The starting design is a nanobody modelled against MsrA, a peptide methionine sulfoxide reductase from Alphaproteobacteria. It sits with all three CDR loops and part of its framework against a largely helical site. Every structure and binding outcome here is computed, and none has been tested by experiment.

Target: MKNYFLHTLLYALIVFLPQLTLASERIAYFGGGCFWCTEADFAKIAGVQDVVSGYMGGHVVNPAYTDVSKGTTGHYEIVKVVYDDKKVSFENLVQAFWRMIDPTDGDGSFCDRGQQYSSVIFYNSDRQKLVSTKALKALDASGKFLKPVATKVLAAEAFYPAEEHHQNYAKKNPIRYKFYRSRCGRDDFINQHWKGDDKVYR

Starting design: EVQLVESGGGQVETGGSLRLSCQASGSPFSRFIMAWFRQRPGKEREFVATITPVNLKTTYGSSVKGRFTISRDNAKSTVYLQMNSLKPEDTAVYYCYAIGEGEDSWGQGTQVTVSS

Predicted complex (target, then binder):
């Protein structure tokens, strides 16, 4: 009788241990224009475990790419960044994000025009809201750009994954991606404003 | 899916001019980077020119810079290649190319022959 009670208590303690989870894996949402480019850029950051291209912020449930690209859904093109917060902080992801975009462009990103291509941070916690808002204010106050920072900071909503052929596009289509990436002035803009800043990724 | 059809190819004497056109359909033209490539006899396909959809930035291959001009008319969904001061080495099949987020496409090509 006493021995099976001890084994029962041990099994009960083991069953309750799954609720003591280590929160090393985090999710962040960024929109930086063409999600082929933002997906590729975030994927290079040490501590980023996965990057999924998708849509957020609009009124259409389960939107198709063709409708988002027309600008009729209210959605942004965004990436879901899955990261190990013991290897990279959300603060560092936001700093890397500034180095991927033109944060002063309120009507698109480089070759891509429309709200769906404009820059945004979708926060999913009070901490992410605070960090994003503080980082935006600091960037705007830095005098780095001649125009005000136009990046939006919004509460996260439902995330809709983009179609499979959009996922990992730069890896799947390296020649087409390089041709597309090199023509619209993204890398030239980044080099002009951040030249000599090798902090997070290239 | 975007469809591309080239026209305006043909035979011309050295020093002459031709204007190529590429008509796009099936997808919104104004979102595409448009380009011209060519394939000379016995050679691989090579870059000729690009034009971006928004700020209309143009880039040219070194062998055509100063002689060729790329332009686009978004209202007509058409990209053009004005080819001046043509040389025998410009003899090639010229291909229209479109790339945007979501898709890319090639035209069927149009032959340009420059006689000496």
């Amino acid at each position: 009788m006493k021995n099976y009670f001890l084994h029962t208590l041990l099994y009960a303690l083991i069953v309750f241990l799954p609720q003591l989870t280590l929160a090393s894996e985090r999710i962040a949402y960024f929109g930086g224009g063409c999600f082929w480019c933002t997906e590729a850029d975030f994927a290079k950051i040490a501590g980023v475990q996965d990057v999924v291209s998708g849509y957020m912020g609009g009124h259409v449930v389960n939107p198709a790419y063709t409708d988002v690209s027309k600008g009729t859904t209210g959605h942004y093109e965004i990436v879901k960044v899955v990261y190990d917060d013991k290897k990279v902080s959300f603060e560092n992801l936001v700093q890397a994000f500034w180095r991927m975009i033109d944060p002063t462009d309120g009507d698109g990103s480089f070759c891509d025009r429309g709200q769906q291509y404009s820059s945004v941070i979708f926060y999913n916690s009070d901490r992410q809201k605070l960090v994003s808002t503080k980082a935006l204010k600091a960037l705007d106050a830095s005098g780095k750009f001649l125009k005000p920072v136009a990046t939006k900071v919004l509460a996260a909503e439902a995330f809709y994954p983009a179609e499979e052929h959009h996922q990992n596009y730069a890896k799947k289509n390296p020649i087409r991606y390089k041709f597309y990436r090199s023509r619209c002035g993204r890398d030239d803009f980044i080099n002009q404003h951040w030249k000599g800043d090798d902090k997070v990724y290239r | 899916e975007v469809q591309l059809v080239e026209s305006g190819g043909g035979q011309v004497e050295t020093g002459g001019s031709l204007r190529l056109s590429c008509q796009a359909s099936g997808s919104p033209f104004s979102r595409f980077i448009m380009a011209w490539f060519r394939q000379r006899p016995g050679k691989e396909r090579e870059f000729v020119a690009t034009i971006t959809p928004v700020n209309l930035k143009t880039t040219y291959g070194s062998s055509v810079k100063g002689r060729f001009t790329i332009s686009r008319d978004n209202a007509k969904s058409t990209v053009y290649l004005q080819m001046n001061s043509l040389k025998p080495e410009d003899t090639a099949v010229y291909y229209c190319y479109a790339i945007g987020e979501g898709e890319d496409s090639w035209g069927q090509g149009t032959q340009v022959t420059v006689s000496s």

Numbering is sequential along each chain, with no antibody scheme. The binder's Phe37, Tyr97 and Ile99 gather around the target's Phe179, while its CDR2 covers the target's Cys111. From CDR3, Glu101 reaches the target's Cys34, Phe35, Trp36 and Tyr65. Each mutant adds one substitution to the working design, the best so far.

In CDR2, Thr50 only grazes the target's Phe179 and Arg183. What does T50S do?

Prediction: The mutant is predicted to bind better and becomes the working design. Ser50 hydrogen-bonds to the target's Arg183, perhaps because losing a methyl group lets the hydroxyl turn toward it.

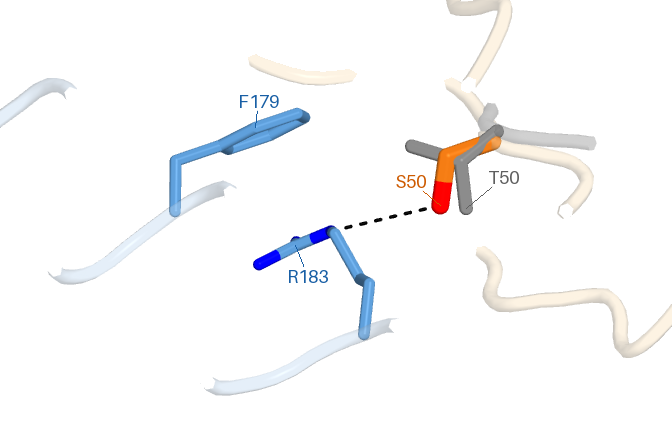
T50S beside target Phe179 and Arg183, with the old side chain gray, the new one orange and target residues blue. The close-ups each come from a single predicted structure, whose polar contacts are dashed; the text follows the consensus of the predictions, so the two can differ.

Glu101 hydrogen-bonds to the target's Tyr65 and Phe35 backbone, but lies near the like charge of its Glu77. How does the neutral E101M fare?

Prediction: The modelled interaction gets weaker. Met101 keeps only packing and a backbone hydrogen bond with the target's Tyr65. Although the binder's Arg31 and Gly102 gain hydrogen bonds, the glutamate's contacts seem to be worth more than any repulsion costs.

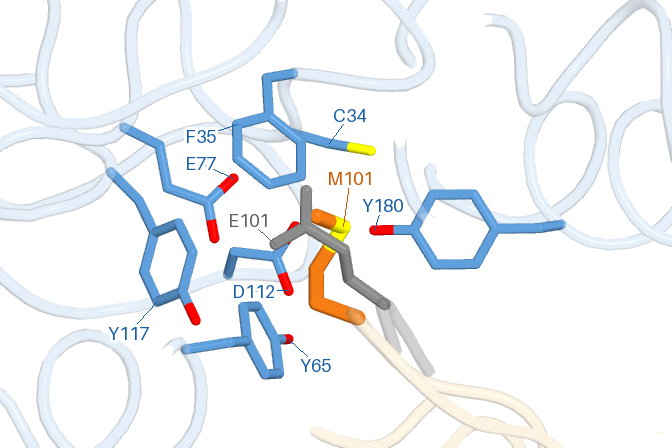
E101M among target residues including Phe35, Tyr65 and Glu77.

Next door, Gly102 brushes the target's Trp36, Tyr65 and His166. What happens with G102T?

Prediction: Computed binding goes down sharply, and the mutant cannot be placed reliably on the target. The loop may need glycine's small size or backbone freedom.

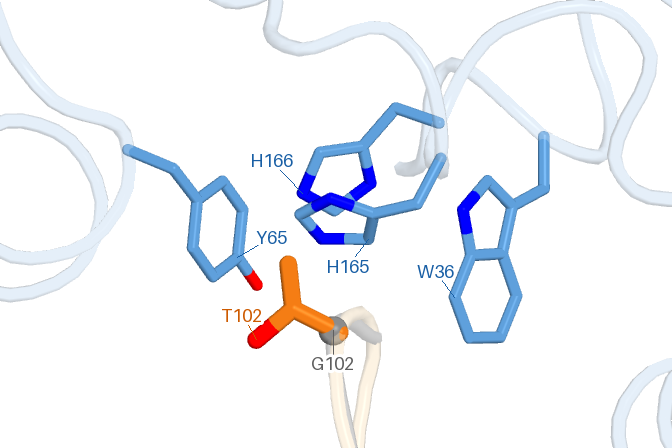
G102T overlaid on the earlier pose, with target Trp36, Tyr65, His165 and His166.

Thr52 of CDR2 rests against the target's Cys111 and Arg183. What comes of adding a negative charge with T52E?

Prediction: This is expected to reduce affinity greatly, and no convincing binding arrangement emerges. Despite the nearby arginine, a carboxylate may be costly to bury against the cysteine.

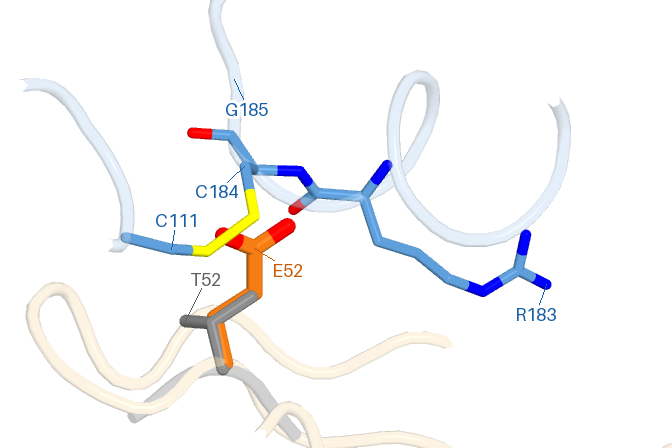
T52E overlaid on the earlier pose, with target Cys111, Arg183, Cys184 and Gly185.

Gly100 in CDR3 makes only glancing contact with the target's Trp36 and Tyr180. How does G100S compare?

Prediction: The modelled interaction gets stronger, and Ser100 joins the working design. It touches the same residues just as lightly, while a backbone hydrogen bond to the target's Tyr65 passes from the binder's Glu101 to Gly102. The loop may settle differently, but the contacts do not clearly explain the gain.

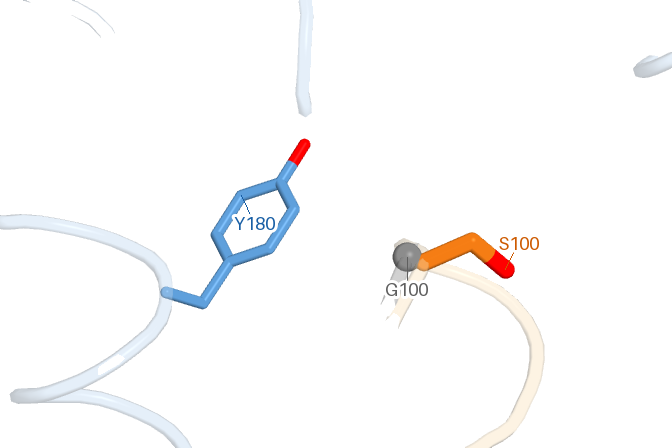
G100S next to target Tyr180.

In CDR1, Arg31 hydrogen-bonds to the target's Tyr65 and Tyr117. What follows from the hydrophobic substitution R31I?

Prediction: The mutant is predicted to bind worse. Ile31 makes no lasting contact, probably because it lacks arginine's reach and hydrogen-bond donors.

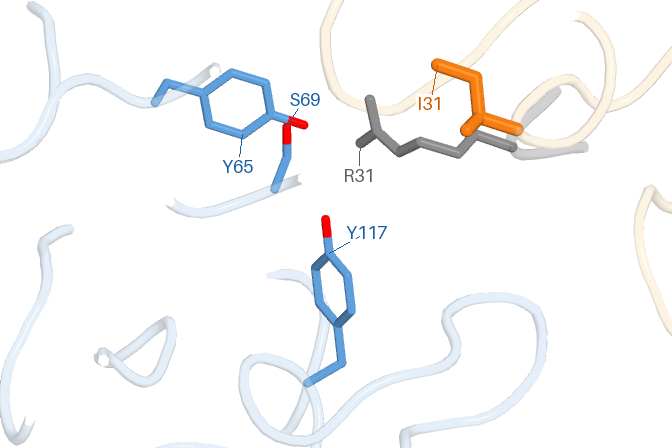
R31I with target Tyr65, Ser69 and Tyr117.

Pro53 of CDR2 lies against the target's Cys111. What does the larger ring of P53Y do?

Prediction: Computed binding goes down. Tyr53 finds no steady partner, which suggests that compact proline fits the cysteine better or helps shape the loop.

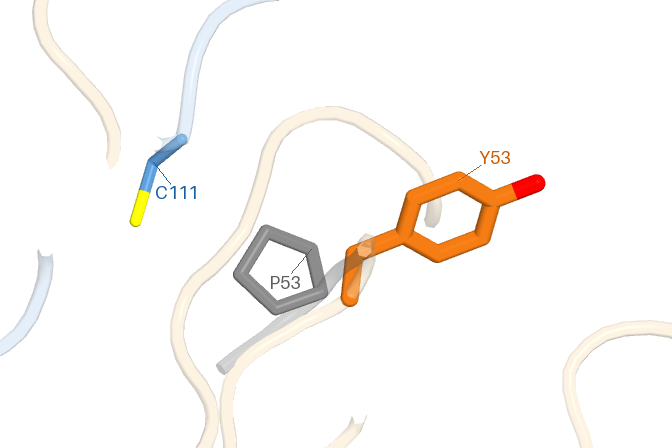
P53Y beside target Cys111.

Arg31 still bonds to the target's Tyr65 and Tyr117. What if R31G removes its side chain altogether?

Prediction: The modelled interaction weakens, and Gly31 has no consistent contact with the target. Since isoleucine and glycine both fall short, the lost hydrogen bonds are the likely cause.

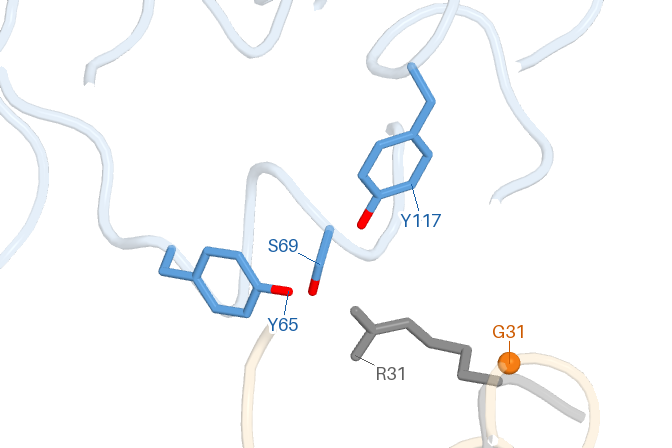
R31G with target Tyr65, Ser69 and Tyr117.

The backbone of Gly102 now hydrogen-bonds to the target's Tyr65. How does the polar G102N fare?

Prediction: The mutant is predicted to bind far worse. Asn102 leans on that tyrosine but loses the bond, and a new one from the binder's Arg31 to the target's Ser69 backbone does not compensate. As with threonine, a side chain may disturb the turn.

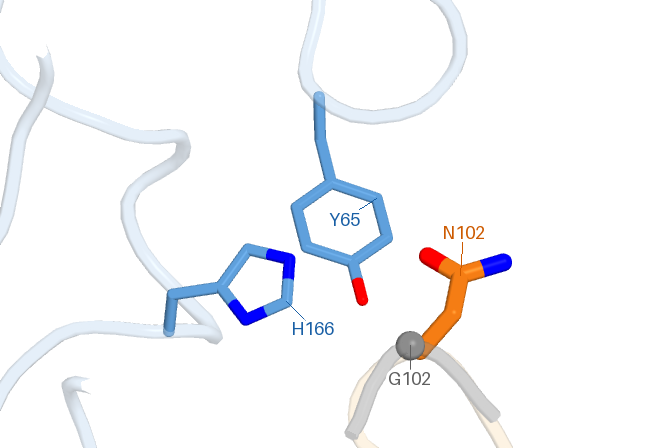
G102N with target Tyr65 and His166.

Glu101 hydrogen-bonds to the target's Phe35 and Tyr65, close to its acidic Glu77. What does reversing the charge with E101R do?

Prediction: Computed binding drops steeply. Arg101 forms a salt bridge with the target's Glu77, and the binder's Thr59 picks up contact with the target's Arg183, but both of the glutamate's hydrogen bonds disappear. Those bonds appear to matter more than pairing the charges.

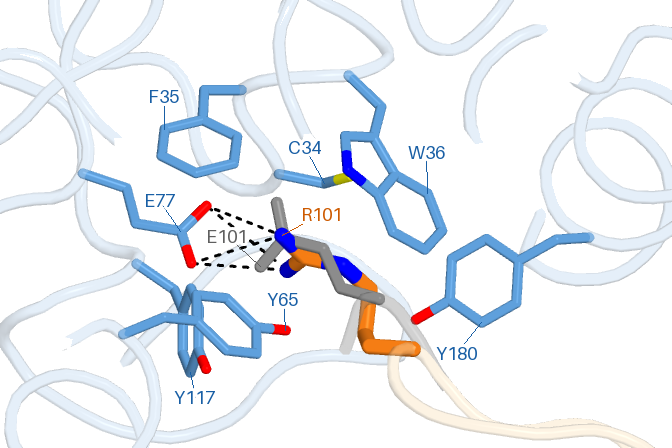
E101R among target residues including Phe35, Tyr65 and Glu77.

Ala35, at the end of CDR1, touches the target's Phe179. What is the effect of two more carbons in A35V?

Prediction: A large reduction in affinity is expected. Val35 touches the same ring, so the contacts offer no explanation, though a branched side chain may crowd the binder's other residues around it.

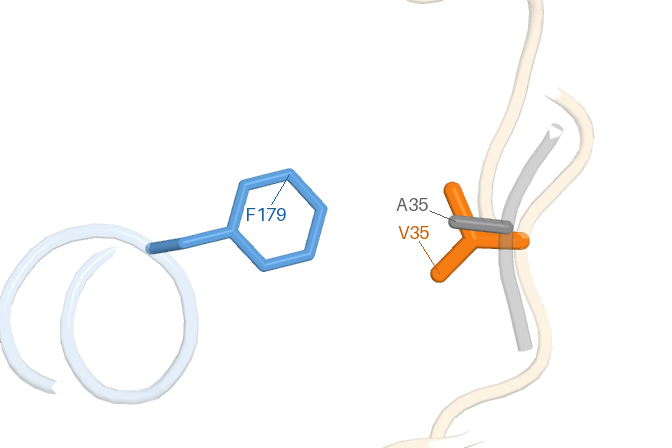
A35V beside target Phe179.

Gly102 retains its backbone bond to the target's Tyr65. What happens when G102P stiffens the loop?

Prediction: The modelled interaction gets much weaker, with no dependable placement on the target. Proline restricts the backbone and has no amide hydrogen to donate. Together with threonine and asparagine, it suggests that this turn needs glycine.

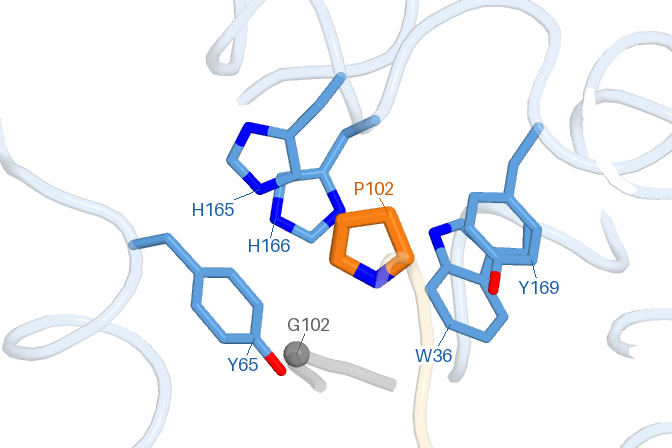
G102P overlaid on the earlier pose, with target residues including Trp36, Tyr65 and His166.

Thr52 sits against the target's Cys111. How does the longer, neutral side chain of T52Q compare?

Prediction: This substitution is expected to enhance affinity and is carried forward. Gln52 keeps the contact and adds a hydrogen bond to the target's Cys184 backbone. Elsewhere in the binder, Val54 gains contact with the target's Cys111, the backbone bond to its Tyr65 returns from Gly102 to Glu101, and Asp104 loses its packing against the target's Arg176. Glutamine has glutamate's reach but is uncharged and can donate a hydrogen bond, which may explain their different outcomes.

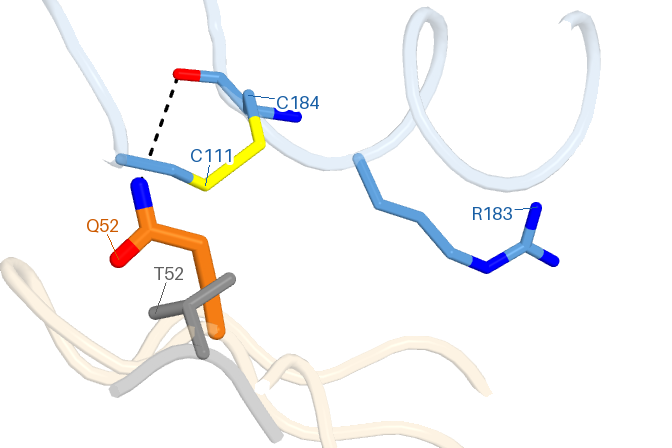
T52Q with target Cys111, Arg183 and Cys184.

Tyr97, at the base of CDR3, packs against the target's Phe179. What does Y97D do?

Prediction: The mutant is predicted to bind much worse, and its position on the target is uncertain. A short, charged aspartate is probably a poor substitute for an aromatic ring in this hydrophobic cluster.

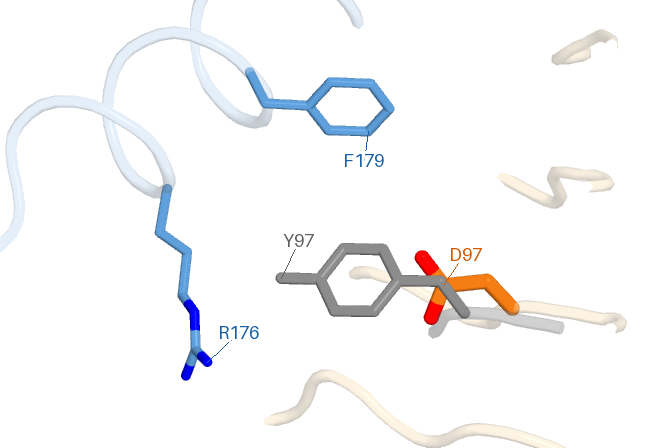
Y97D overlaid on the earlier pose, with target Arg176 and Phe179.

Ser50 hydrogen-bonds to the target's Arg183. What comes of the bulkier, nonpolar S50I?

Prediction: Computed binding falls a long way, and no reliable complex is found. Isoleucine has no hydroxyl and is branched like the original threonine, so the position seems to prefer something small and polar.

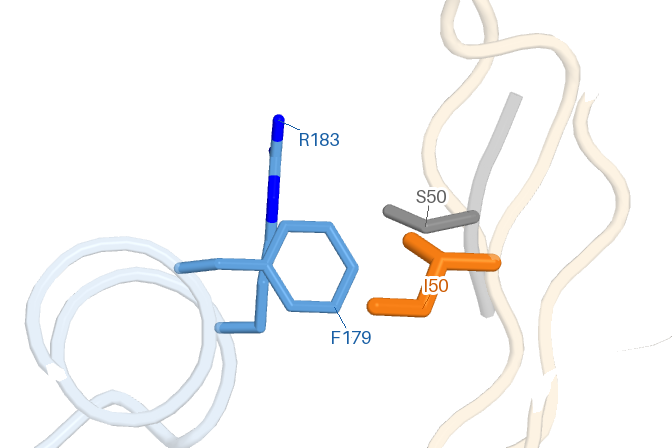
S50I overlaid on the earlier pose, with target Phe179 and Arg183.

Asp104 in CDR3 forms a salt bridge with the target's Arg176. How does the large aromatic of D104W fare?

Prediction: Computed binding stays about the same, and the working design keeps aspartate. Trp104 lies against the target's Trp36, Tyr169 and Arg176. That packing may just offset the loss of the salt bridge and of two hydrogen bonds, from the binder's Arg31 to the target's Tyr117 and from Ser50 to the target's Arg183.

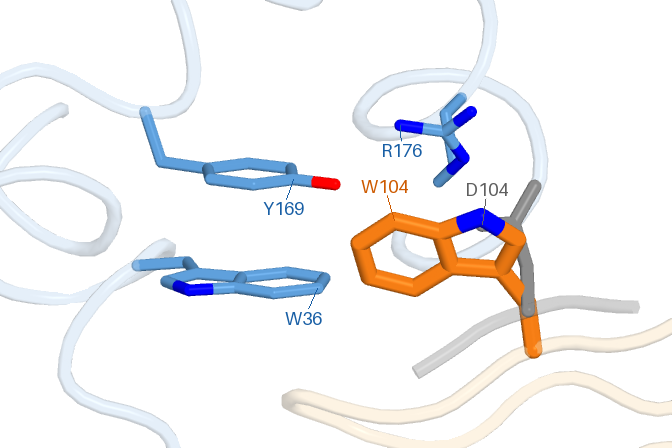
D104W with target Trp36, Tyr169 and Arg176.

Glu101 still nestles among the target's Cys34, Phe35, Trp36 and Tyr65, near its Glu77. What if E101G removes both charge and bulk?

Prediction: The modelled interaction gets weaker. Gly101 only skims the site and makes no hydrogen bonds, and the binder's Gln52 loses its bond to the target's Cys184. As with methionine and arginine, relieving the like charge does not seem to repay the lost contacts.

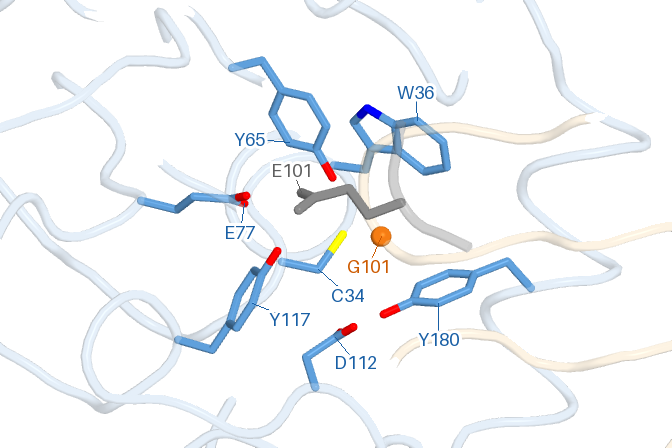
E101G among target residues including Trp36, Tyr65 and Glu77.

The best design overall carries T50S, G100S and T52Q. It is predicted to bind far better than the starting design, with a confidently modelled interface.

Final design: EVQLVESGGGQVETGGSLRLSCQASGSPFSRFIMAWFRQRPGKEREFVASIQPVNLKTTYGSSVKGRFTISRDNAKSTVYLQMNSLKPEDTAVYYCYAISEGEDSWGQGTQVTVSS

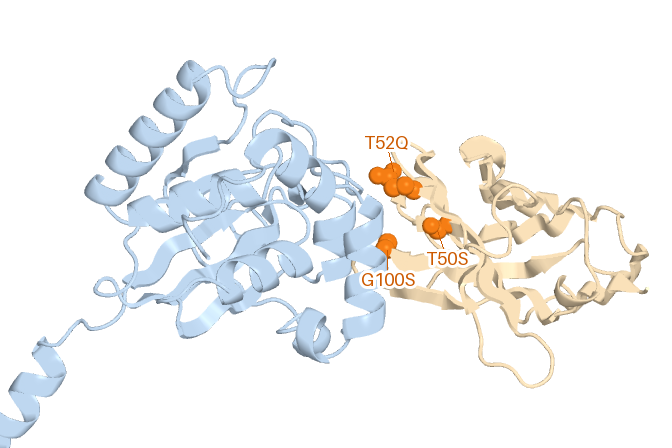
The final complex, with the target pale blue, the binder pale orange and the changed side chains as orange spheres.

For this target, the predictions favor a hydrophobic cradle around its Phe179, built from the binder's Ala35, Phe37, Phe47, Tyr97 and Ile99, with position 35 kept small and 97 aromatic. In CDR2 they favor serine at 50 for the target's Arg183, neutral glutamine at 52 for its Cys184 backbone, and compact proline at 53 against its Cys111. The target's Tyr65 is best met by the hydrogen bonds of the binder's Arg31 and Glu101, with serine at 100 and glycine at 102 flanking the glutamate. Binder position 104 accepts either aspartate or tryptophan against the target's Arg176.

The predictions argue against branched side chains at binder positions 35 and 50, acids at 52 and 97, and replacing Gly102. They also argue against trading away Glu101 simply because the target's Glu77 is near.